# Tuning a minibinder along a strand of a Meloidogyne galectin

The surface covered in this run was a largely hydrophobic stretch of a galectin from Meloidogyne, where a β-strand offered its backbone for pairing. The binder was a 93-residue minibinder with helices and a strand near its C-terminus. All structures and binding effects here were computed, not measured, and may be mistaken.

Target sequence: MKNCFKPFVDFRKLGFGRGFAPTKRIIIFGTPLAKPESFSINIGALGKLLVNADVLFHFSPRFDEKQVILNSWITGRGWEREERSGDFPFKVGEPFVLEFIATEDSIDVNVNNKFFVNFARYDLKYVSQMVIEGGIQVSSVILCKWKGM

Starting binder: SGYTNEQMFLYVKNLLKERIREVGESEDVAPDFDALAKLREVSRTFAEIIAEIDKSLSAIEQVEVFERKVDERLGDILEEVGFDVKMIQYPEN

Predicted starting complex, target first:
């Protein structure tokens, strides 16, 4: 068993553009590992996340607690106040579809085509990357936006 | 066509939801036959997938084949319905 690669998405190098605003969406196809403890998805500014670049959107399913943690990490301050969901839509070993949909000033999160939560703390016009870590096998990531004309 | 590009994206999402749905899920995840027919009209890739499914297979096997083929070609379907798409595949461990 091997957990050798940390999925990393650089918006600019992919030609997706800086920022996460309408009409952008991110779709993640993944499966929680057998004993996952947790996994996390961090969307943040240019730089080294959790070191010298802000994580404006942190999404972390915690399997031991059966809760999803939402937060932000700000350079010089660290983690802010956690927001917790009482629903837990992930199951060990079961593939899921996770979707982040940019709204004007927030992110809507769907799990398996069902609305899960909205996170409205910071606008995301300065984000440039997404990093996925932890007890998850990611099969694919799709970044899409409406062909905007 | 009577569908907007946002409506077509929602229909593709519904197909993804059915691909991973558990037995006994809500009726609001059931296929909308008119919507599926419209998706086949606007997405050549989706129409090809439907045509490739071996109808002699059991219902469960047909769903499994459908889900795999849609997953493999979701980016093409999304582009055909009007999205600018970047896709990254990750190898199995």
């Amino acid at each position: 068993m091997k957990n050798c690669f940390k999925p990393f998405v650089d918006f600019r190098k992919l030609g997706f553009g800086r920022g996460f605003a309408p009409t952008k969406r991110i779709i993640i196809f993944g499966t929680p590992l057998a004993k996952p403890e947790s996994f996390s998805i961090n969307i943040g500014a240019l730089g080294k996340l959790l070191v010298n670049a802000d994580v404006l959107f942190h999404f972390s399913p915690r399997f031991d607690e059966k809760q999803v943690i939402l937060n932000s990490w700000i350079t010089g301050r660290g983690w802010e106040r956690e927001e917790r969901s009482g629903d837990f839509p992930f199951k060990v070993g079961e593939p899921f579809v996770l979707e982040f949909i940019a709204t004007e000033d927030s992110i809507d999160v769907n799990v398996n085509n069902k609305f899960f939560v909205n996170f409205a703390r910071y606008d995301l016009k300065y984000v440039s990357q997404m990093v996925i870590e932890g007890g998850i096998q990611v099969s694919s990531v799709i970044l899409c936006k409406w062909k905007g004309m | 066509s009577g569908y907007t590009n946002e409506q077509m994206f929602l229909y593709v999402k519904n197909l993804l939801k059915e691909r991973i749905r558990e037995v006994g899920e809500s009726e609001d995840v059931a296929p909308d036959f008119d919507a599926l027919a419209k998706l086949r009209e606007v997405s050549r890739t989706f129409a090809e997938i439907i045509a490739e499914i071996d109808k002699s297979l059991s219902a469960i096997e047909q769903v499994e084949v459908f889900e795999r083929k849609v997953d493999e070609r979701l980016g093409d379907i999304l582009e055909e319905v009007g999205f600018d798409v970047k896709m990254i595949q990750y190898p199995e461990n």

At the outset, binder residues 82 to 90 ran antiparallel to target residues S139 to K147, joined by a ladder of backbone hydrogen bonds. Binder I88 lay against target V9 and L14, and binder L74 against target F29 and I142. A script chose the mutations, and each step was compared with the parent, the best design up to that point.

## 1. G82D and V85D

Binder G82 made a backbone hydrogen bond with target K147, while V85 only grazed target I142, L143 and C144. Changing both to aspartate brought a large predicted loss, and the variant could not be placed reliably on the target. Aspartate is a poor strand former and costly to bury, so it may have disturbed the pairing, though either mutation could have been responsible.

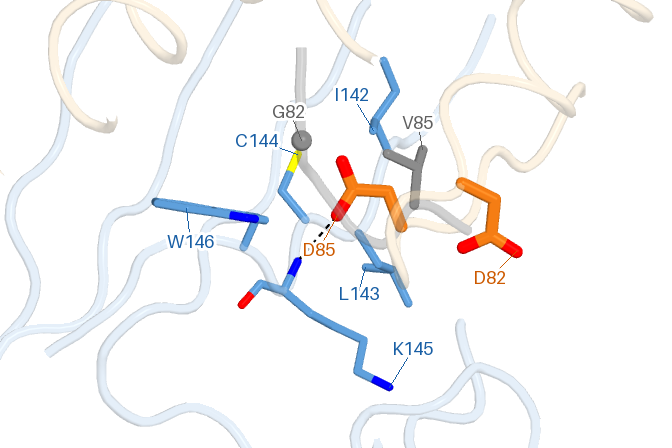
G82D and V85D beside target I142 to W146, with old side chains in gray, new ones in orange and target residues in blue. Dashes in these pictures mark polar contacts in a single prediction; the text goes by what most predictions agree on, which may be fewer bonds.

## 2. F9H and I88T

Binder F9, in the first helix, had no consistent target contact. I88 packed against target V9 and L14 and paired with the backbone of V141. The result was a predicted loss, with no dependable bound model. Threonine keeps the β-branch but offers less nonpolar surface, which plausibly suited this patch less well; F9H may also have contributed.

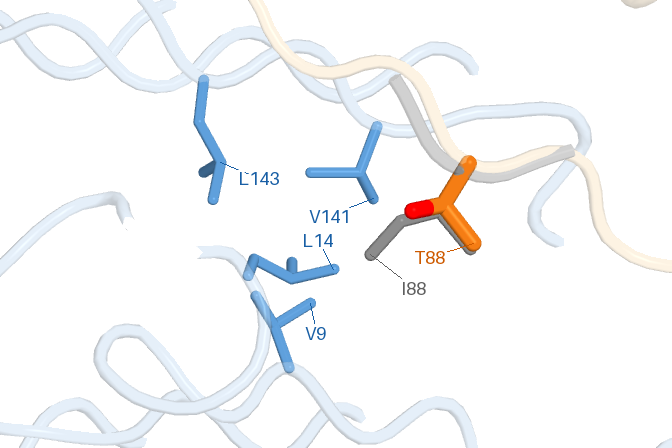
I88T with target V9, L14, V141 and L143.

## 3. E6Q and L16A

Neither E6 nor L16, both in the binder's first helix, touched the target consistently. The prediction was essentially unchanged, and the parent was kept. The new side chains also stayed off the interface, which probably explains the tolerance.

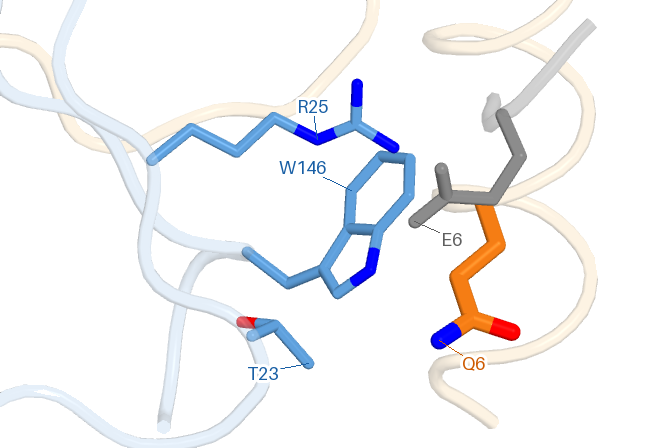
E6Q with target T23, R25 and W146.

## 4. L16I and I88Y

Binder L16 lay off the interface, whereas I88 sat against target V9 and L14. A large predicted loss followed, leaving the binding mode uncertain. Tyrosine may have been too bulky for a site fitted by isoleucine, although the β-branched I16 could also have strained its helix.

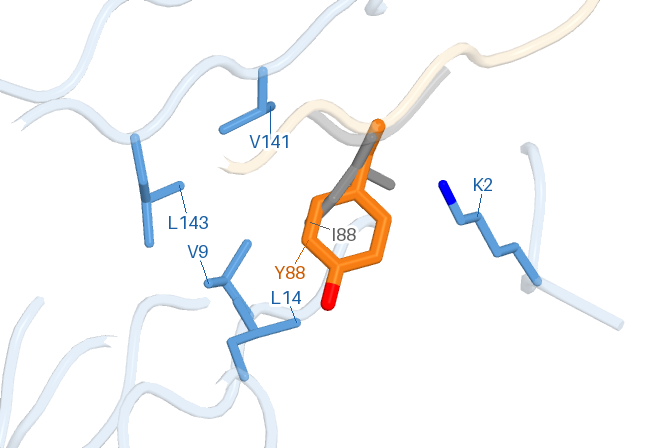
I88Y with target K2, V9, L14, V141 and L143.

## 5. L74Q and L78V

In the binder's third helix, L74 rested on target F29 and I142, and L78 brushed I142. Together the mutations produced a large predicted loss and no convincing complex. Making one leucine polar and shortening the other likely removed hydrophobic packing, against the target or within the binder.

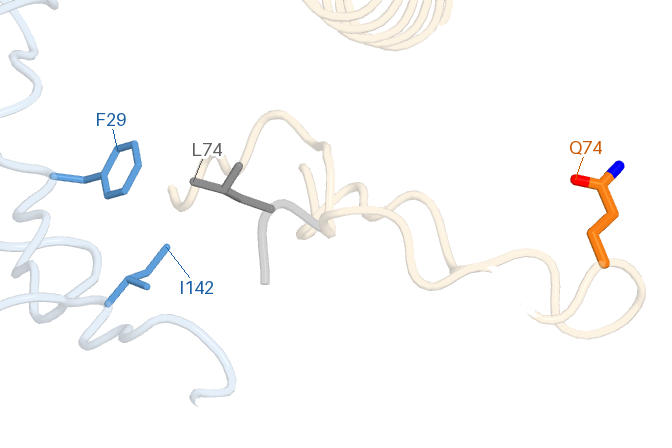
L74Q with target F29 and I142.

## 6. K13R

Binder K13, in the first helix, had no lasting contact with the target. Arginine here gave a predicted loss, and the docking became unreliable. The positive charge was retained, and the contacts offered no explanation.

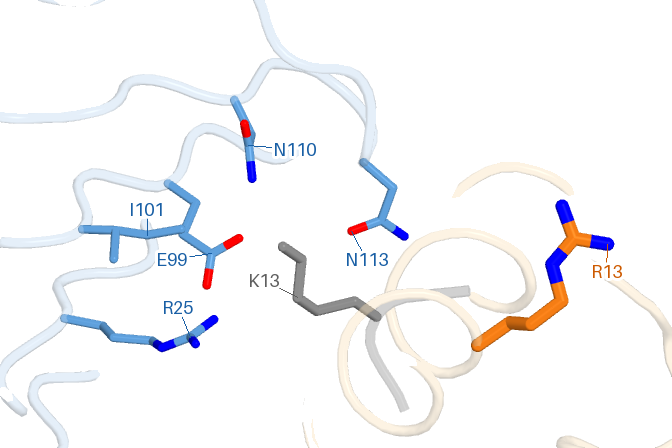
K13R with target R25, E99, I101, N110 and N113.

## 7. F9P and F83I

Binder F9 made no regular target contact, but F83 lay across target C144, K145 and W146. This pair registered a predicted loss, with no trustworthy placement. Proline could have disrupted the first helix, and isoleucine lacks the broad ring that had met target W146. The two effects could not be separated.

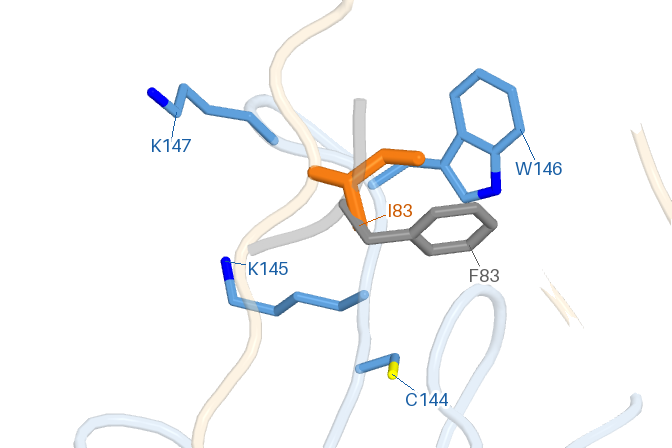
F83I with target C144, K145, W146 and K147.

## 8. E22R

Binder E22, further along the first helix, did not engage the target steadily. Reversing its charge made no appreciable predicted difference, so the parent stayed. R22 did reach target W146. Binder D71 and K86 picked up target F29 and F16, respectively, while binder Y90 lost target F5. Apparently the added contacts brought no net benefit.

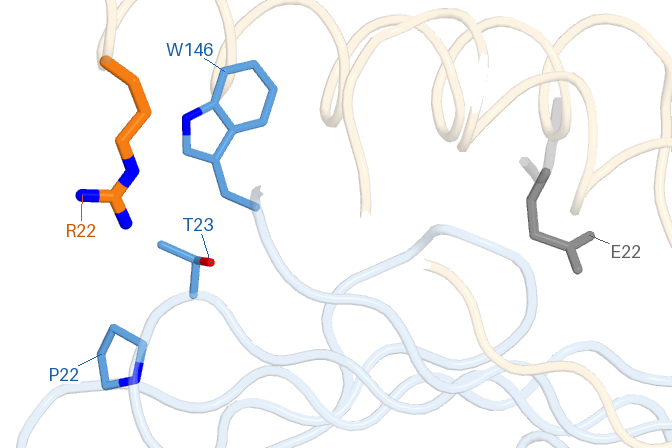
E22R with target P22, T23 and W146.

## 9. K13Q

This step returned to binder K13, which had no stable target partner. The predicted loss was large, and no bound arrangement was well supported. Since arginine had also fared poorly, lysine may have served the binder's own structure, but the contacts did not show how.

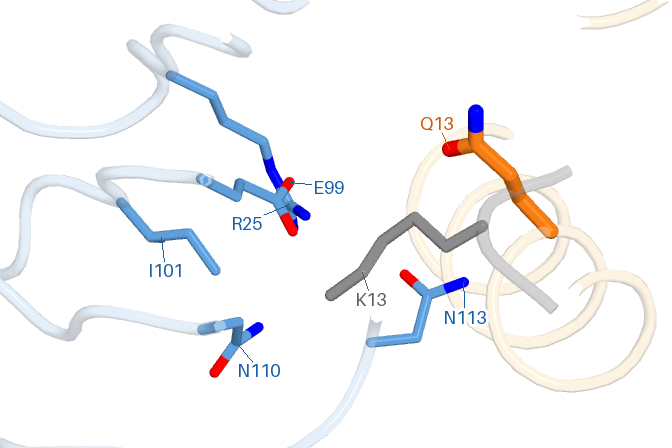
K13Q with target R25, E99, I101, N110 and N113.

## 10. L36E

Binder L36 sat in the second helix, without steady target contact. Glutamate there yielded a large predicted gain, and the variant became the parent.

E36 did not contact the target either, but the binder shifted. Its Y3 now packed against target F96, M8 against target I142 and Y11 against target F29. Binder L74 and M87 left target I142, and binder F83 left target C144. The effect therefore seemed indirect: replacing a leucine with a charged residue may have favored an arrangement that presented the first helix to the target's hydrophobic face.

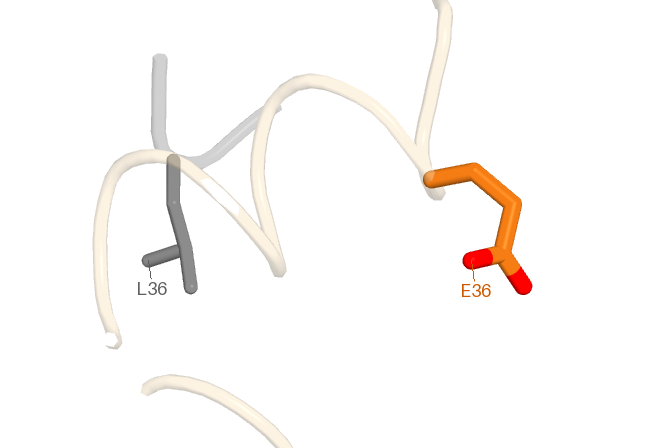
L36E, with no target residue close enough to be drawn.

## 11. R19E

In the new parent, binder R19 lay against target W146 and hydrogen-bonded to the backbone of K147. The swap led to a predicted loss. E19 still packed against W146 and formed a hydrogen bond to it, but the bond to K147 disappeared. Binder M8 lost target F29, and binder V85 lost target I142 and C144, although binder F83 regained C144. A carboxylate was probably a poorer partner than arginine for the tryptophan ring and nearby backbone.

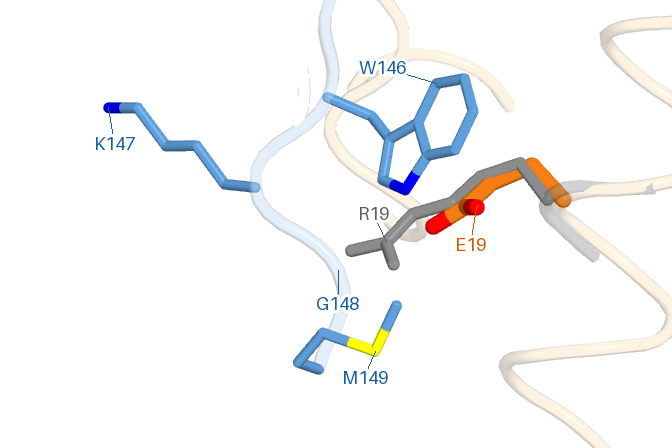
R19E with target W146, K147, G148 and M149.

## 12. R19Y and E92L

Binder R19 again started with its contacts to target W146 and K147, while E92, just past the binder's strand, touched target Q137. The prediction showed neither gain nor loss, and the parent was retained. Y19 and L92 kept the packing against W146 and Q137, while the bond to K147 and binder V85's contact with target I142 were lost. Unless E92L compensated, that bond was dispensable, and glutamate's trouble at position 19 more likely came from its charge or smaller packing surface.

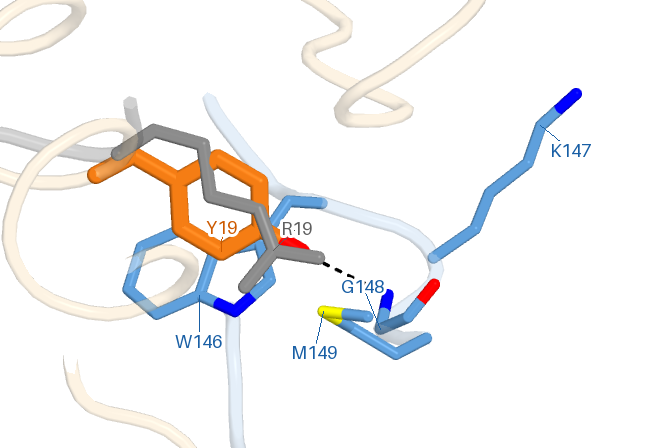
R19Y with target W146, K147, G148 and M149.

## 13. E22Q and D84I

Binder E22 now skimmed target W146. Binder D84 met target K145 through packing, a salt bridge and a backbone hydrogen bond. With a large predicted gain, both mutations were carried forward.

Q22 packed against W146. I84 gave up the salt bridge but kept the backbone bond, and lay against target F16, K145 and K147. Binder F83 regained target C144, while binder V85 loosened from target I142 and C144. Isoleucine favors strands and can pack against both a phenyl ring and the aliphatic stems of lysines, which may have outweighed an exposed ion pair. Neither mutation was tested alone, however.

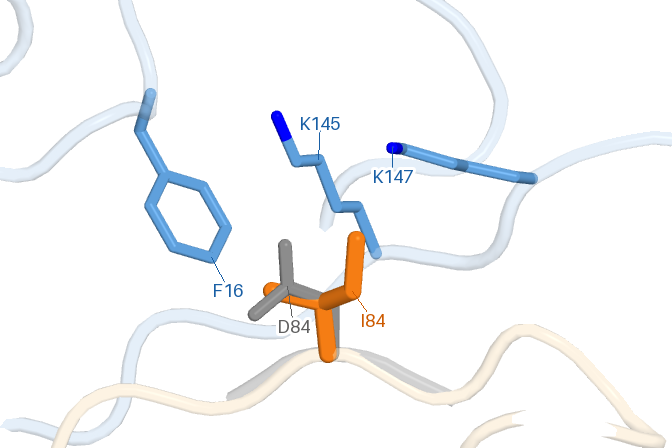
D84I with target F16, K145 and K147.

## 14. Y11N and V85H

Binder Y11 covered target I27, F29, V97 and I142 and hydrogen-bonded to E99. Binder V85 lightly touched target I142, L143 and C144. The outcome was a large predicted loss.

N11 retained only F29, and H85 made glancing contacts with target F16, L143 and C144. Binder M8 moved from target I142 to S140, and binder M87 picked up I142. Asparagine was probably too short and polar to cover the hydrophobic patch, though histidine's share remained unknown.

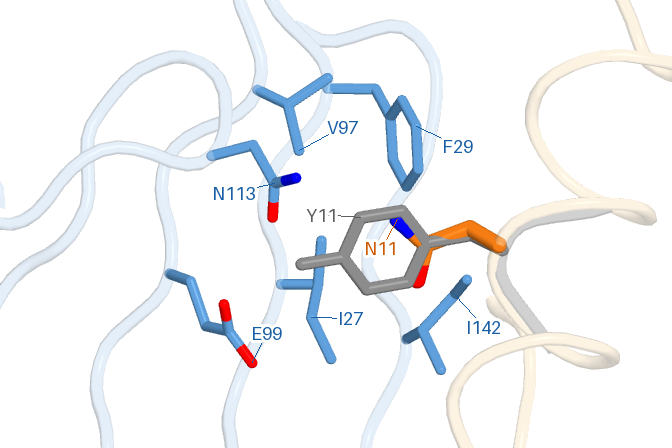
Y11N with target I27, F29, V97, E99, N113 and I142.

## 15. M8K and M87L

Binder M8 packed against target F29 and I142, and M87 just reached target V141 and I142. This combination delivered a predicted gain and became the parent.

K8 kept F29, packed against target S140 and hydrogen-bonded to S139 and S140, while L87 settled onto I142. Binder Q89 also bonded to the two serines, and binder V85 replaced F83 against target C144. The mutations may have divided the work, with lysine spanning the nonpolar and polar surfaces and leucine covering I142, but their contributions were not isolated.

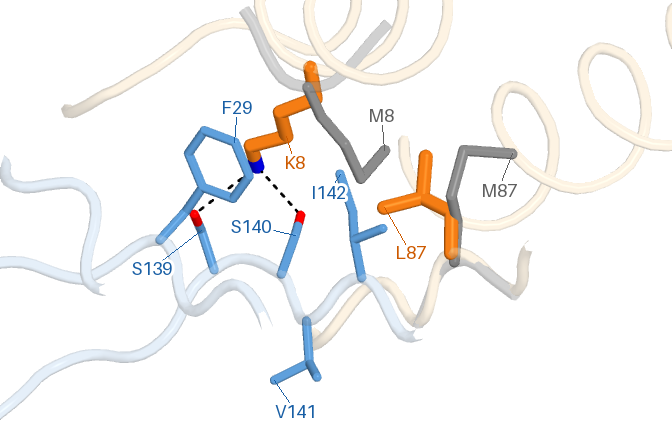
M8K and M87L with target F29, S139, S140, V141 and I142.

## 16. V85Y

Binder V85 now rested on target C144. Tyrosine left the prediction about level, and the parent stood. Y85 kept that contact and binder F83 joined it, while binder I88 lost target L143. The site seemed to have room for a ring without rewarding it, which pointed toward Y11N as the larger problem in step 14.

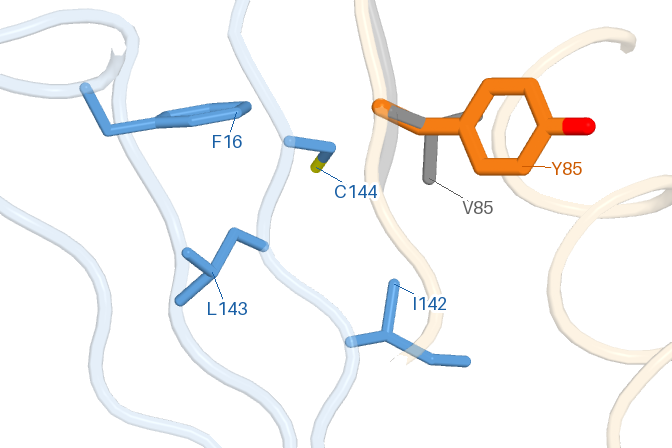
V85Y with target F16, I142, L143 and C144.

## 17. Y11K

Binder Y11 lay over target I27, F29, V97 and I142. No clear predicted change came from lysine, so the parent was kept. K11 retained all but V97 and formed a salt bridge with target E99. Binder I88 lost target L143, and binder Y90 lost a hydrogen bond to the backbone of target F8. Unlike asparagine, lysine has a long aliphatic stem, which likely stood in for much of the ring.

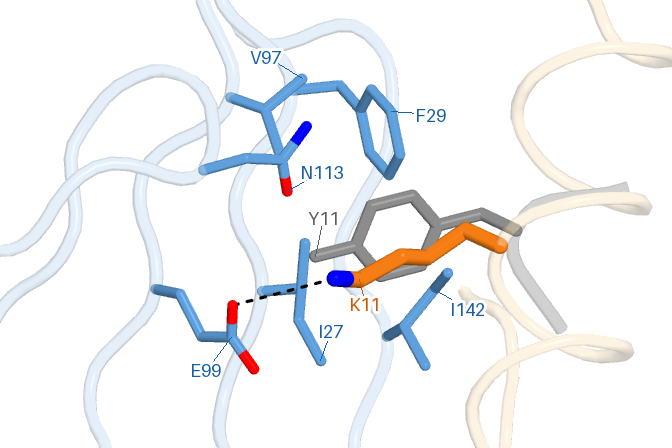
Y11K with target I27, F29, V97, E99, N113 and I142.

## The resulting design

The best design came from step 15 and carried M8K, E22Q, L36E, D84I and M87L. It showed a large predicted gain over the start, with a confidently modelled interface.

Its sequence: SGYTNEQKFLYVKNLLKERIRQVGESEDVAPDFDAEAKLREVSRTFAEIIAEIDKSLSAIEQVEVFERKVDERLGDILEEVGFIVKLIQYPEN

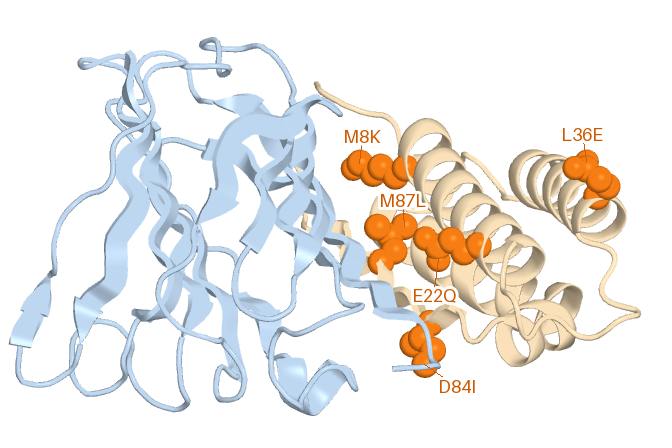
The whole final complex, with the target in pale blue, the binder in pale orange and side chains that differ from the start as orange spheres.

## What this target wants

The predictions favored a binder strand paired with target S139 to K147, through backbone bonds from binder positions 82, 84, 86, 88 and 90. Its side chains were mostly hydrophobic: F83 on target W146, I84 on F16 and the lysine stems, L87 on I142, I88 on V9 and L14, and Y90 on P7 and V138. Position 85 accepted valine or tyrosine.

They also favored the first helix lying alongside that strand, with binder Y3 against target F29 and F96. Position 11 suited a side chain long enough to cover target I27, F29 and I142, either tyrosine or lysine. Binder K8 and Q89 supplied hydrogen bonds to target S139 and S140, and binder E18 paired with target R25. Target W146 was flanked by binder Q22 and by arginine or tyrosine at position 19. Away from the interface, glutamate was preferred at binder position 36 and lysine at 13.

The predictions argued against glutamate at binder position 19 and against arginine or glutamine at 13. Less certainly, because these came in pairs, they disfavored aspartates at 82 and 85, threonine or tyrosine at 88, asparagine at 11, proline in the first helix, and replacing F83 or the leucines at 74 and 78.